# An antibody on the strands and tail of a sulfur carrier protein

The surface this antibody covered had a hydrophobic patch of strands, short helices alongside it, and a loop running into an arginine-rich tail. It belonged to the molybdopterin synthase sulfur carrier subunit of Streptosporangium longisporum. All the structures and binding effects described here came from computation, and none was measured.

Target sequence: MARPVTLVTFVLPVALRHWAGESTEIRVFAVADREGGQPTLGSALDTLRRVHPSLEQRLRDDYGGIRRHITMFVCGENALHLGGLDCALPPAAEIFVLPALSRRQETTG

Starting antibody variable domains: VH: EVQLVESGGGLVQPGGSLRLSCATSGFTTKFGLMSWVRQAPGKGLVWIGEVFLPEGFTNYTPSLKDQFTISRDNAKNTLYLQMNSLRAEDTAVYYCTRFTFKLSPSSIDEYFYWGQGTLVTVSS VL: DIQMTQSPSSLSASVGDRVTITCRASQDIDNYLNWYQQKPGKAPKLLIYYADNLDSGVPSRFSGSGSGTDFTFTISSLQPEDIATYYCQQILDPPRTFGQGTKLEIK

Predicted structure:
């Protein structure tokens, strides 16, 4: 049995288009981790790393986490509120990448 | 048209408090990042802090965070800067700014806006 | 915090000259840098965003370049109306610091 696959679209802001040949979007196949599962934001980013490594390096750090200044919206919601890298991707999902938006600081202050 | 209009500036004594307002109009998305920036007479621009829309998370210049509080009233489309324990060095023009974006199918457009500024003078 | 070092602090040039202003970031900020023009008594006006993208309506004599830590702002042929103070700002991480500014004057 094959793992589910969907074609998803990374919609790119001006800041990142230089790393995508000036394209406004990059389409990749996102592969589910298991039979009967759903592709995730992490799996889409893993595919992006293989086919557009310079772009993906602007999105995730060396530890595989989404960089502090990057926010991703899936289905009109901040992906951090949908499980972050484990956020499930519906068929033909658009992933809007928003730069210059940092994560909140720690509150221990 | 998008507009940012600061108000609430004026003369205040050292040790006093003041609340600045930034009225916003004309923007079509709820997402964005609003900021306060100040400029002392004859000096450069200093970033004070920001608030994310719609979540309301804030960041501040560390040295200013105990003195200034940024808040907003979404129903009135207004950003506030609460300033406490004011000193002569806080005399400046205070600007409201907004970074915003517009999401369309397969497109992101990004915009950076500035208000006109409001003057705060702290003197005895 | 990311420090932005802008140079020169002031500059005098003739109409028609090529003018160059630089900003250096204390850390890698990729292309997350804006350039602003500020005339006396006015709010800053955005000229260039993300290092090299002209804002709408900005004359083509203005340009930006660089990435990482070293950035350059250029006016290809100085016009009288370009007298202003110019600022860079890193927009990668808060605090989103500005350079100290460059005051540009006509000889």
């Amino acid at each position: 049995m094959a793992r589910p696959v969907t074609l998803v679209t990374f919609v790119l802001p001006v800041a990142l288009r230089h790393w995508a040949g000036e394209s406004t979007e990059i389409r990749v196949f996102a592969v589910a981790d298991r039979e009967g599962g759903q592709p995730t934001l992490g799996s889409a980013l893993d595919t992006l790393r293989r086919v557009h490594p310079s772009l993906e390096q602007r999105l995730r750090d060396d530890y595989g986490g989404i960089r502090r200044h990057i926010t991703m919206f899936v289905c009109g919601e901040n992906a951090l509120h949908l499980g972050g890298l484990d956020c499930a991707l519906p068929p033909a999902a658009e992933i809007f990448v928003l730069p210059a938006l940092s994560r909140r600081q720690e509150t221990t202050g | 048209e998008v507009q940012l209009v600061e108000s609430g500036g004026g003369l205040v004594q050292p040790g006093g408090s003041l609340r600045l307002s930034c009225a916003t109009s004309g923007f079509t998305t709820k997402f964005g990042l609003m900021s306060w920036v100040r400029q002392a007479p004859g000096k450069g621009l200093v970033w004070i802090g920001e608030v994310f829309l719609p979540e309301g998370f804030t960041n501040y210049t560390p040295s200013l965070k105990d003195q200034f509080t940024i808040s907003r009233d979404n129903a009135k489309n207004t950003l506030y800067l609460q300033m406490n324990s004011l000193r002569a060095e806080d005399t400046a023009v205070y600007y409201c700014t907004r970074f915003t974006f517009k999401l369309s199918p397969s497109s992101i457009d990004e915009y950076f806006y500035w208000g006109q500024g409001t003057l705060v003078t702290v003197s005895s | 915090d990311i420090q932005m070092t802008q140079s020169p602090s002031s500059l005098s040039a003739s109409v028609g000259d090529r003018v160059t202003i630089t900003c250096r970031a204390s850390q890698d900020i990729d292309n997350y840098l804006n350039w602003y023009q500020q005339k006396p008594g006015k709010a800053p006006k955005l000229l260039i965003y993300y290092a090299d993208n002209l804002d709408s309506g900005v004359p083509s004599r203005f340009s930006g370049s660089g990435s990482g830590t070293d950035f350059t702002f250029t006016i290809s042929s100085l016009q009288p109306e370009d007298i202003a103070t110019y600022y860079c700002q890193q927009i990668l991480d808060p605090p989103r610091t500005f350079g100290q500014g460059t005051k540009l004057e006509i000889k």

Numbering runs sequentially along each chain. Antibody residues are marked heavy or light, and unmarked residues are the target's. Each mutant was compared with the parent sequence, the best design up to that point.

At the start, heavy CDR3 lay across Val11, Phe96 and Leu98. Light-chain tyrosines covered Val14 and Ala15, while heavy CDR2 and light CDR3 met the tail around Ser102.

## Around the helices and the tail

With heavy E55D and light Y32V, the mutant likely ranked alongside the parent sequence as a binder. Light Tyr32 had rested against Ala15, His69, Pro99 and Ala100, whereas valine only grazed Ala15. Heavy Asp55, meanwhile, formed a salt bridge with Arg103 that the glutamate had lacked. Gain and loss may have cancelled, and neither change was kept.

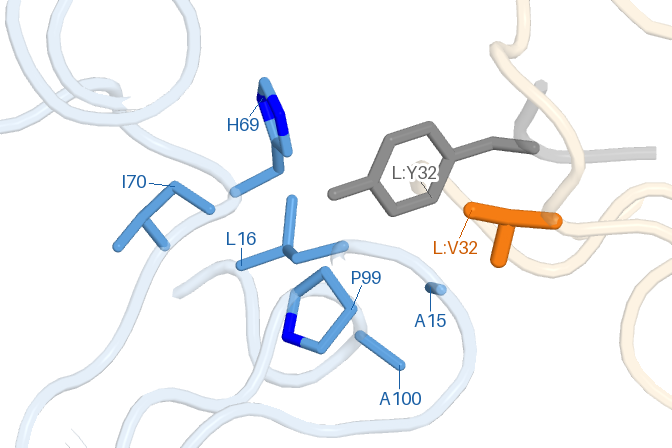
Light Y32V near Ala15, His69, Pro99 and Ala100, with the old side chain in gray, the new one in orange and target residues in blue. These views use one predicted model apiece and draw its polar contacts as dashes; the text goes by what most predictions agree on, which may be fewer bonds.

Heavy T100D with light D93E moved predicted affinity up a class. Light Asp93 had only skirted Arg68, His69 and Ser102, but the longer glutamate made salt bridges with Arg68 and Arg104. That charge pairing was a plausible cause, although heavy position 100, which had no steady contact before or after, could have acted indirectly. This mutant became the parent sequence.

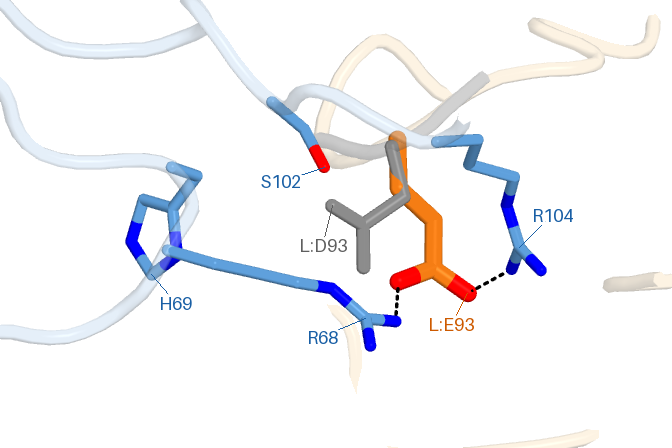
Light D93E with Arg68, His69, Ser102 and Arg104.

With light N53D/P94F, the antibody was expected to bind less tightly. Light position 53 stayed against Val14, now placing a charge beside a hydrophobic side chain. Light Pro94 had touched Ser102 and Arg104 and made a backbone hydrogen bond to the latter; phenylalanine kept only Ser102. Proline's rigidity may have helped hold the loop against the tail.

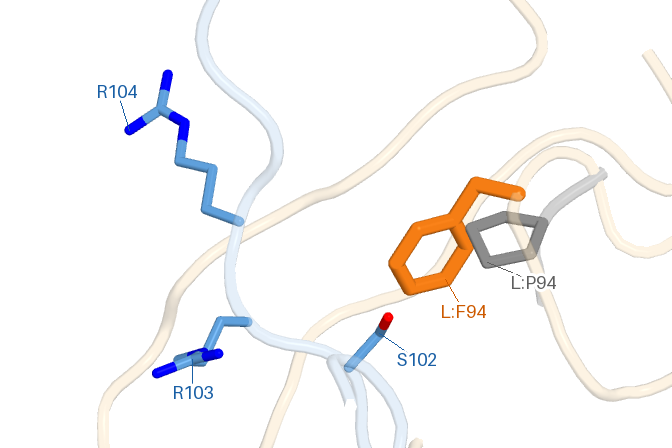
Light P94F beside Ser102, Arg103 and Arg104.

For heavy E50Y/E110R with light Y32N/Y49F, the computed verdict was strongly detrimental. No reliable binding arrangement emerged, so only the old contacts offered clues. Heavy Glu110 had hydrogen-bonded to the Val14 backbone, light Tyr49 had leaned on Val14, and light Tyr32 had covered its broad patch. The charge reversal and the lost ring were both suspects.

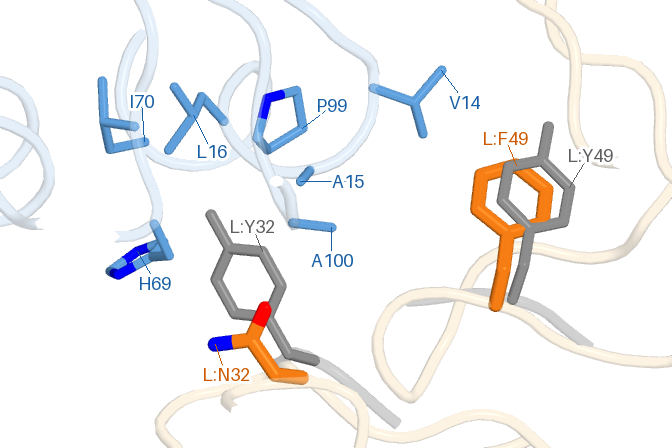
Light Y32N/Y49F, laid onto the earlier design's pose, near Val14, Ala15, His69 and Pro99.

Predicted affinity improved after heavy F31Y/M34E/F99R and light E93D. Heavy Phe99 had hardly reached Pro99 and Ala100, while arginine, a long hydrogen-bond donor, engaged the backbone of both. Heavy Tyr31 stayed on Phe73, and heavy position 34 remained out of steady contact. The restored light Asp93 now paired with Arg68 and hydrogen-bonded to Ser102, giving up the bridge to Arg104. No change could be credited alone, and all were carried into the new parent sequence.

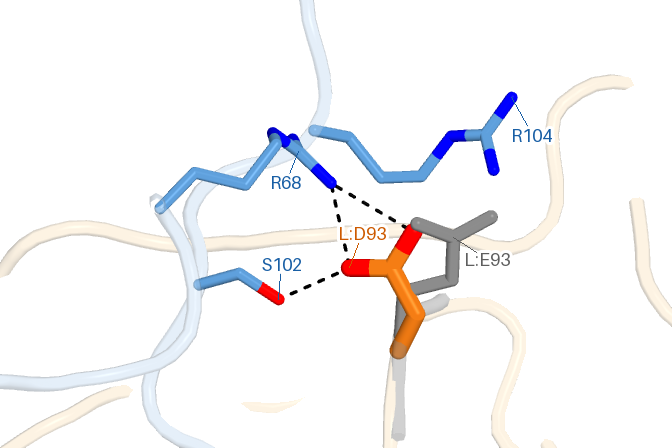
Light E93D among Arg68, Ser102 and Arg104.

## Heavy CDR3 and the strands

Carrying heavy S106N/I108F and light Y50I/L92I, the next mutant likely ranked far below the parent sequence. Heavy Ile108 had nestled among Val11, Leu12, Pro13, Phe96 and Val97. Phenylalanine reached Leu98 but lost Leu12, Pro13 and Val97, suggesting that a flat ring fitted less well than a branched chain. Heavy Asn106 lost the serine's hydrogen bonds to Glu25 and Glu94, and light Ile50 let go of Val14. Light Ile92 still touched His69.

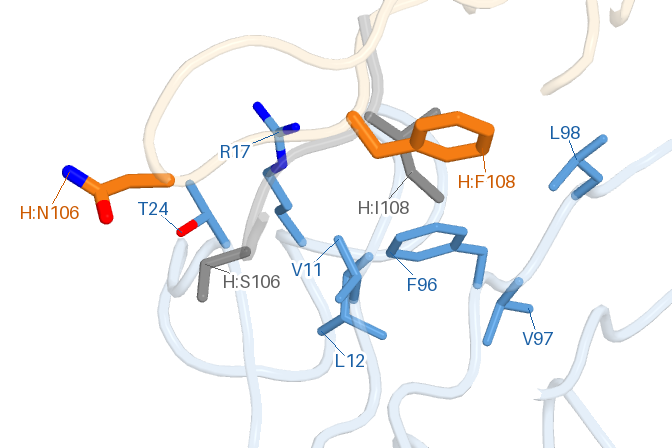
Heavy S106N/I108F with Val11, Leu12, Arg17, Thr24, Phe96, Val97 and Leu98.

Heavy S106G/I108K severely compromised predicted affinity. Neither new residue held a steady contact, so the hydrogen bonds of heavy Ser106 vanished along with the packing of heavy Ile108 and its backbone bond to Arg17. Lysine would be costly to bury on a hydrophobic patch, and glycine may have loosened the loop. New contacts elsewhere, with Gly76, His81 and Pro99, did not compensate.

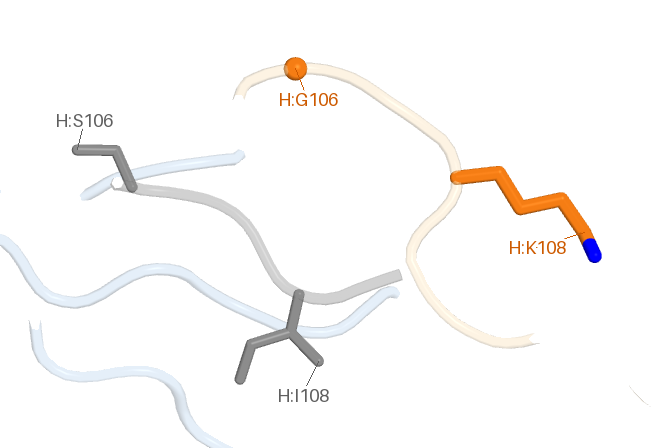
Heavy S106G/I108K, with the old binder laid onto the new pose and no target residue close enough to draw.

Heavy L103F together with light L92R was expected to weaken binding. Heavy Leu103 had sat on Phe96 and Leu98; the larger ring traded Leu98 for Phe73. Light Arg92 lost the leucine's packing against His69 and brought positive charge near an already basic region. Either could have mattered, as could the neighbouring contacts lost with Val97 and Ala100.

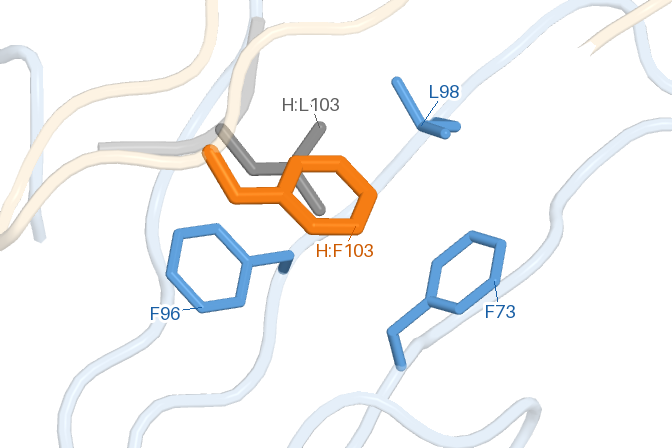
Heavy L103F with Phe73, Phe96 and Leu98.

The modelled verdict on heavy R99F with light D30E was detrimental. Heavy Phe99 settled against Leu101 but could not supply the arginine's hydrogen bonds to Pro99 and Ala100. Light Glu30 kept its negative charge yet lost the salt bridge that aspartate had made with Arg58. At that site, side-chain length appeared to matter as well as charge.

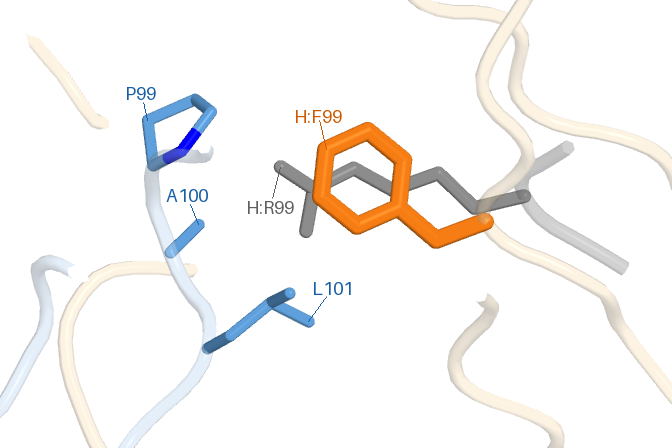
Heavy R99F beside Pro99, Ala100 and Leu101.

## The CDR1 and CDR2 loops

After heavy L33G/F52R and light N31Y/Y32E, predicted affinity fell sharply. Heavy Gly33 had no side chain to cover Leu101, and heavy Arg52 kept Leu101 but lost Phe73. Light Tyr31 exchanged a hydrogen bond to the Ala15 backbone for packing on His18 and Trp19, while light Glu32 gave up nearly all of the tyrosine's contacts. Replacing hydrophobic cover with charges and a gap probably contributed.

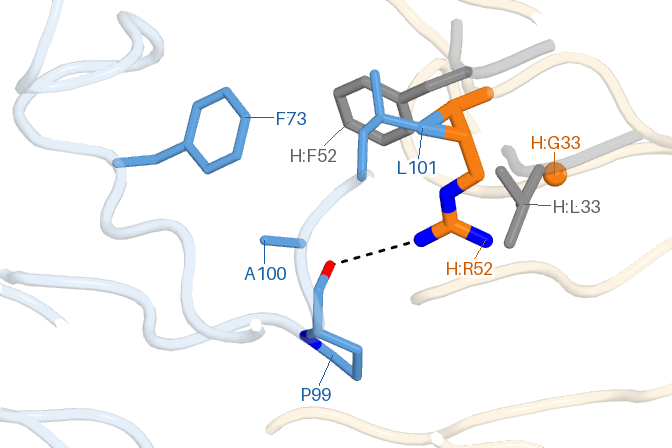
Heavy L33G/F52R near Phe73, Pro99, Ala100 and Leu101.

With heavy Y31F/F57L and light D30S/Y49K, the antibody likely ranked well below the parent sequence. Heavy Phe31 held on to Phe73 and added Leu98, so the trouble seemed to lie elsewhere. Heavy Leu57 largely withdrew from Arg103, light Ser30 could not form the salt bridge with Arg58, and light Lys49 scarcely met Val14, where a ring had rested.

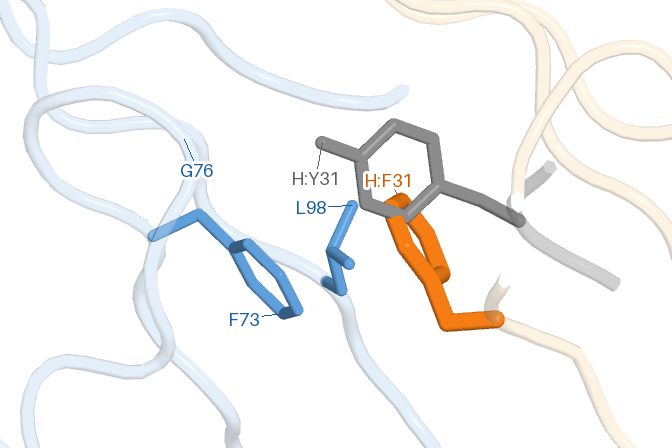
Heavy Y31F with Phe73, Gly76 and Leu98.

Heavy L33Y/F52W put predicted affinity in a lower class. Both larger residues still touched Leu101, and heavy Tyr33 added hydrogen bonds to the backbone of Ala100 and Ser102. However, heavy Trp52 lost Phe73, heavy Phe101 left Leu101, and heavy Arg99 lost its bond to Ala100. The bulkier pair may have displaced existing contacts in making its own.

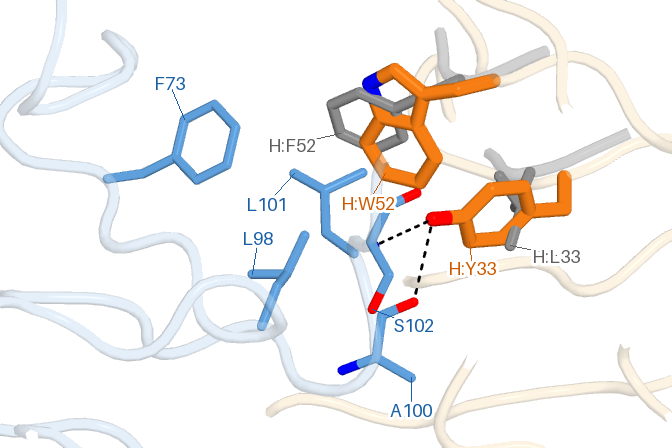
Heavy L33Y/F52W with Phe73, Leu98, Ala100, Leu101 and Ser102.

With light Y50W/L92F, the expectation was looser binding. Light Trp50 retained Val14 and Ala15 and extended to Pro99, and light Phe92 stayed on His69. Light Tyr32 did lose Ala15, perhaps through crowding, but the contacts did not clearly explain the decline.

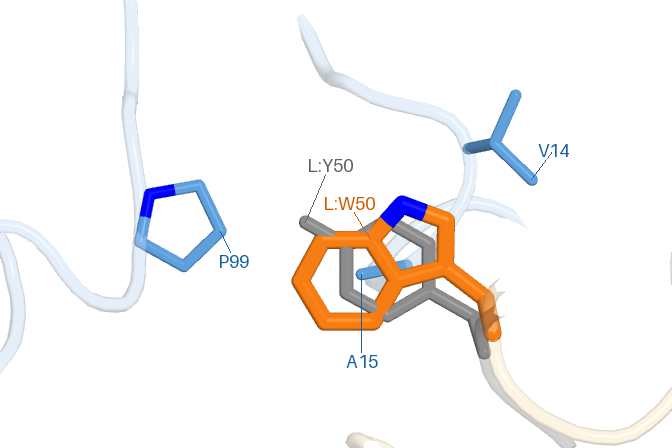
Light Y50W beside Val14, Ala15 and Pro99.

## Heavy CDR1 and CDR3 together

Heavy R99F/F101D/L103V/S104R drew a strongly detrimental prediction, and the complex could not be modelled with confidence. In the parent sequence, heavy Phe101 and heavy Leu103 had covered Phe96, Leu98 and Leu101 between them. Swapping the ring for an acid and shortening the leucine plausibly undermined that cover, though the other changes could also have contributed.

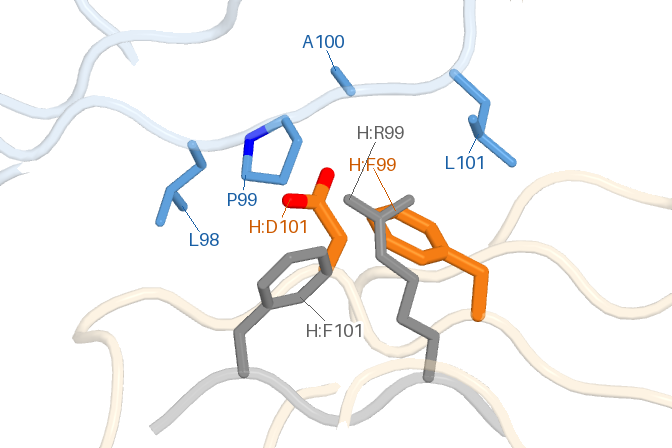
Heavy R99F/F101D with Leu98, Pro99, Ala100 and Leu101.

Predicted affinity after heavy Y31F/R99V was essentially unchanged, and the parent sequence stayed. Heavy Phe31 sat on Phe73 as the tyrosine had, while heavy Val99 made no steady contact. The arginine's hydrogen bonds to Pro99 and Ala100 therefore looked dispensable here. That shifted suspicion for the loss with heavy R99F and light D30E toward the broken Arg58 bridge, although phenylalanine's bulk remained a possible cause.

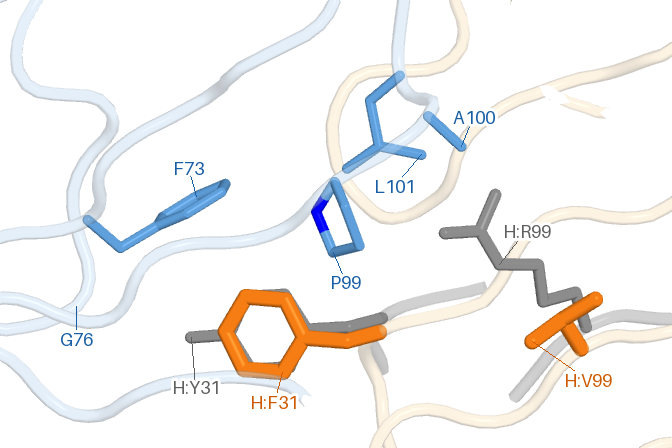
Heavy Y31F/R99V near Phe73, Gly76, Pro99, Ala100 and Leu101.

With heavy G32A/D109E, the mutant likely ranked above the parent sequence, and it took over that role. Heavy Asp109 had made no steady contact, but the longer glutamate reached Arg17 and formed a salt bridge. Heavy Ala32 had no steady contact either, yet it may have stiffened its loop: heavy Lys30 and heavy Tyr31 now hydrogen-bonded to the Gly76 backbone, and the tyrosine also touched Leu98. Either change could have supplied the gain.

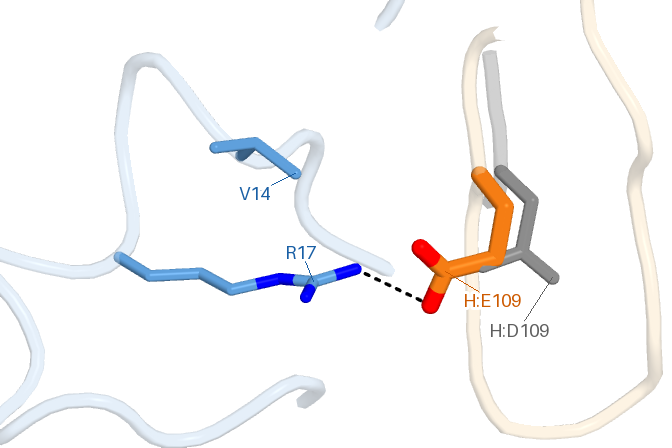
Heavy D109E with Val14 and Arg17.

Heavy Y31W/S104G/S107A with light D93R dropped predicted affinity to a much lower class. Heavy Trp31 added Phe96 to its packing but lost the bond to Gly76, and both replaced serines had been only marginal contacts. Light Arg93 lost the salt bridge with Arg68 and the hydrogen bond to Ser102. Charge repulsion was a reasonable inference, since both acids had paired with Arg68 from this position.

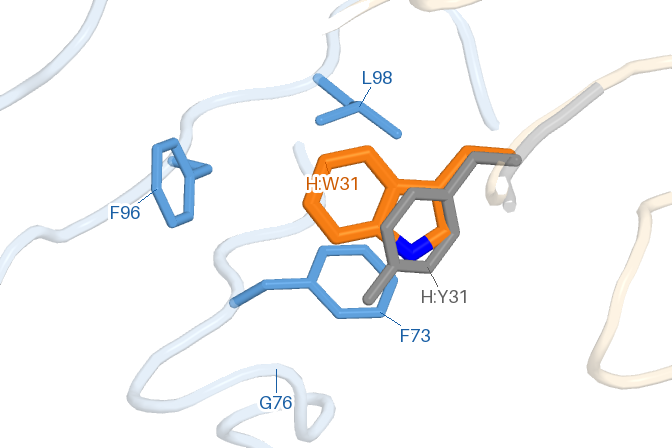
Heavy Y31W with Phe73, Gly76, Phe96 and Leu98.

## The whole interface

The best design overall carried heavy F31Y/G32A/M34E/F99R/T100D/D109E, with the light chain back at its starting sequence. It was predicted to bind far better than the starting antibody, through a confidently modelled interface.

Final sequence: VH: EVQLVESGGGLVQPGGSLRLSCATSGFTTKYALESWVRQAPGKGLVWIGEVFLPEGFTNYTPSLKDQFTISRDNAKNTLYLQMNSLRAEDTAVYYCTRRDFKLSPSSIEEYFYWGQGTLVTVSS VL: DIQMTQSPSSLSASVGDRVTITCRASQDIDNYLNWYQQKPGKAPKLLIYYADNLDSGVPSRFSGSGSGTDFTFTISSLQPEDIATYYCQQILDPPRTFGQGTKLEIK

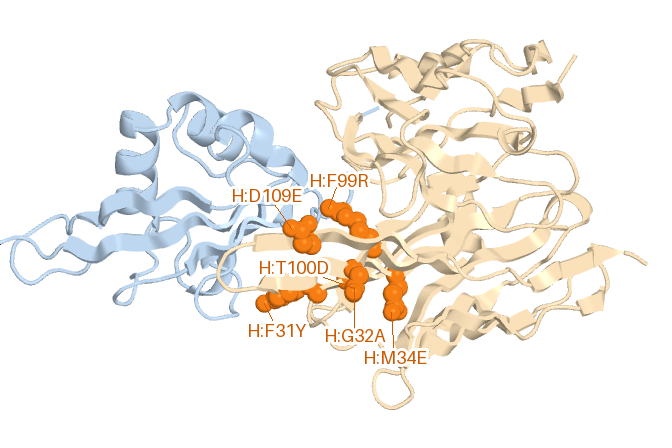
The final complex, with the target in pale blue, the antibody in pale orange and side chains that differ from the start as orange spheres.

On the strands, the predictions favored closely fitted hydrophobic side chains: heavy Ile108 among Val11, Pro13 and Phe96, heavy Leu103 on Phe96, and heavy Phe101 across Leu98 and Leu101. Heavy Leu33 and heavy Phe52 completed the cover of Leu101, and small, polar heavy Ser106 bonded at the edge of the patch. Aromatic rings suited heavy position 31 on Phe73, heavy position 57 along the tail, and light positions 49 and 50 on Val14.

Around that core, they favored acids of the right length facing the target's arginines: light Asp30 for Arg58, aspartate or glutamate at light position 93 for Arg68, and heavy Glu109 for Arg17. Heavy position 99 appeared more forgiving, and so did light position 32 when valine there was paired with heavy E55D.

Because the changes came in groups, these preferences remained inferences. The predictions argued against putting charges on the hydrophobic patch, setting positive residues opposite the arginines, and enlarging side chains that already fitted, even when the larger ones made new contacts.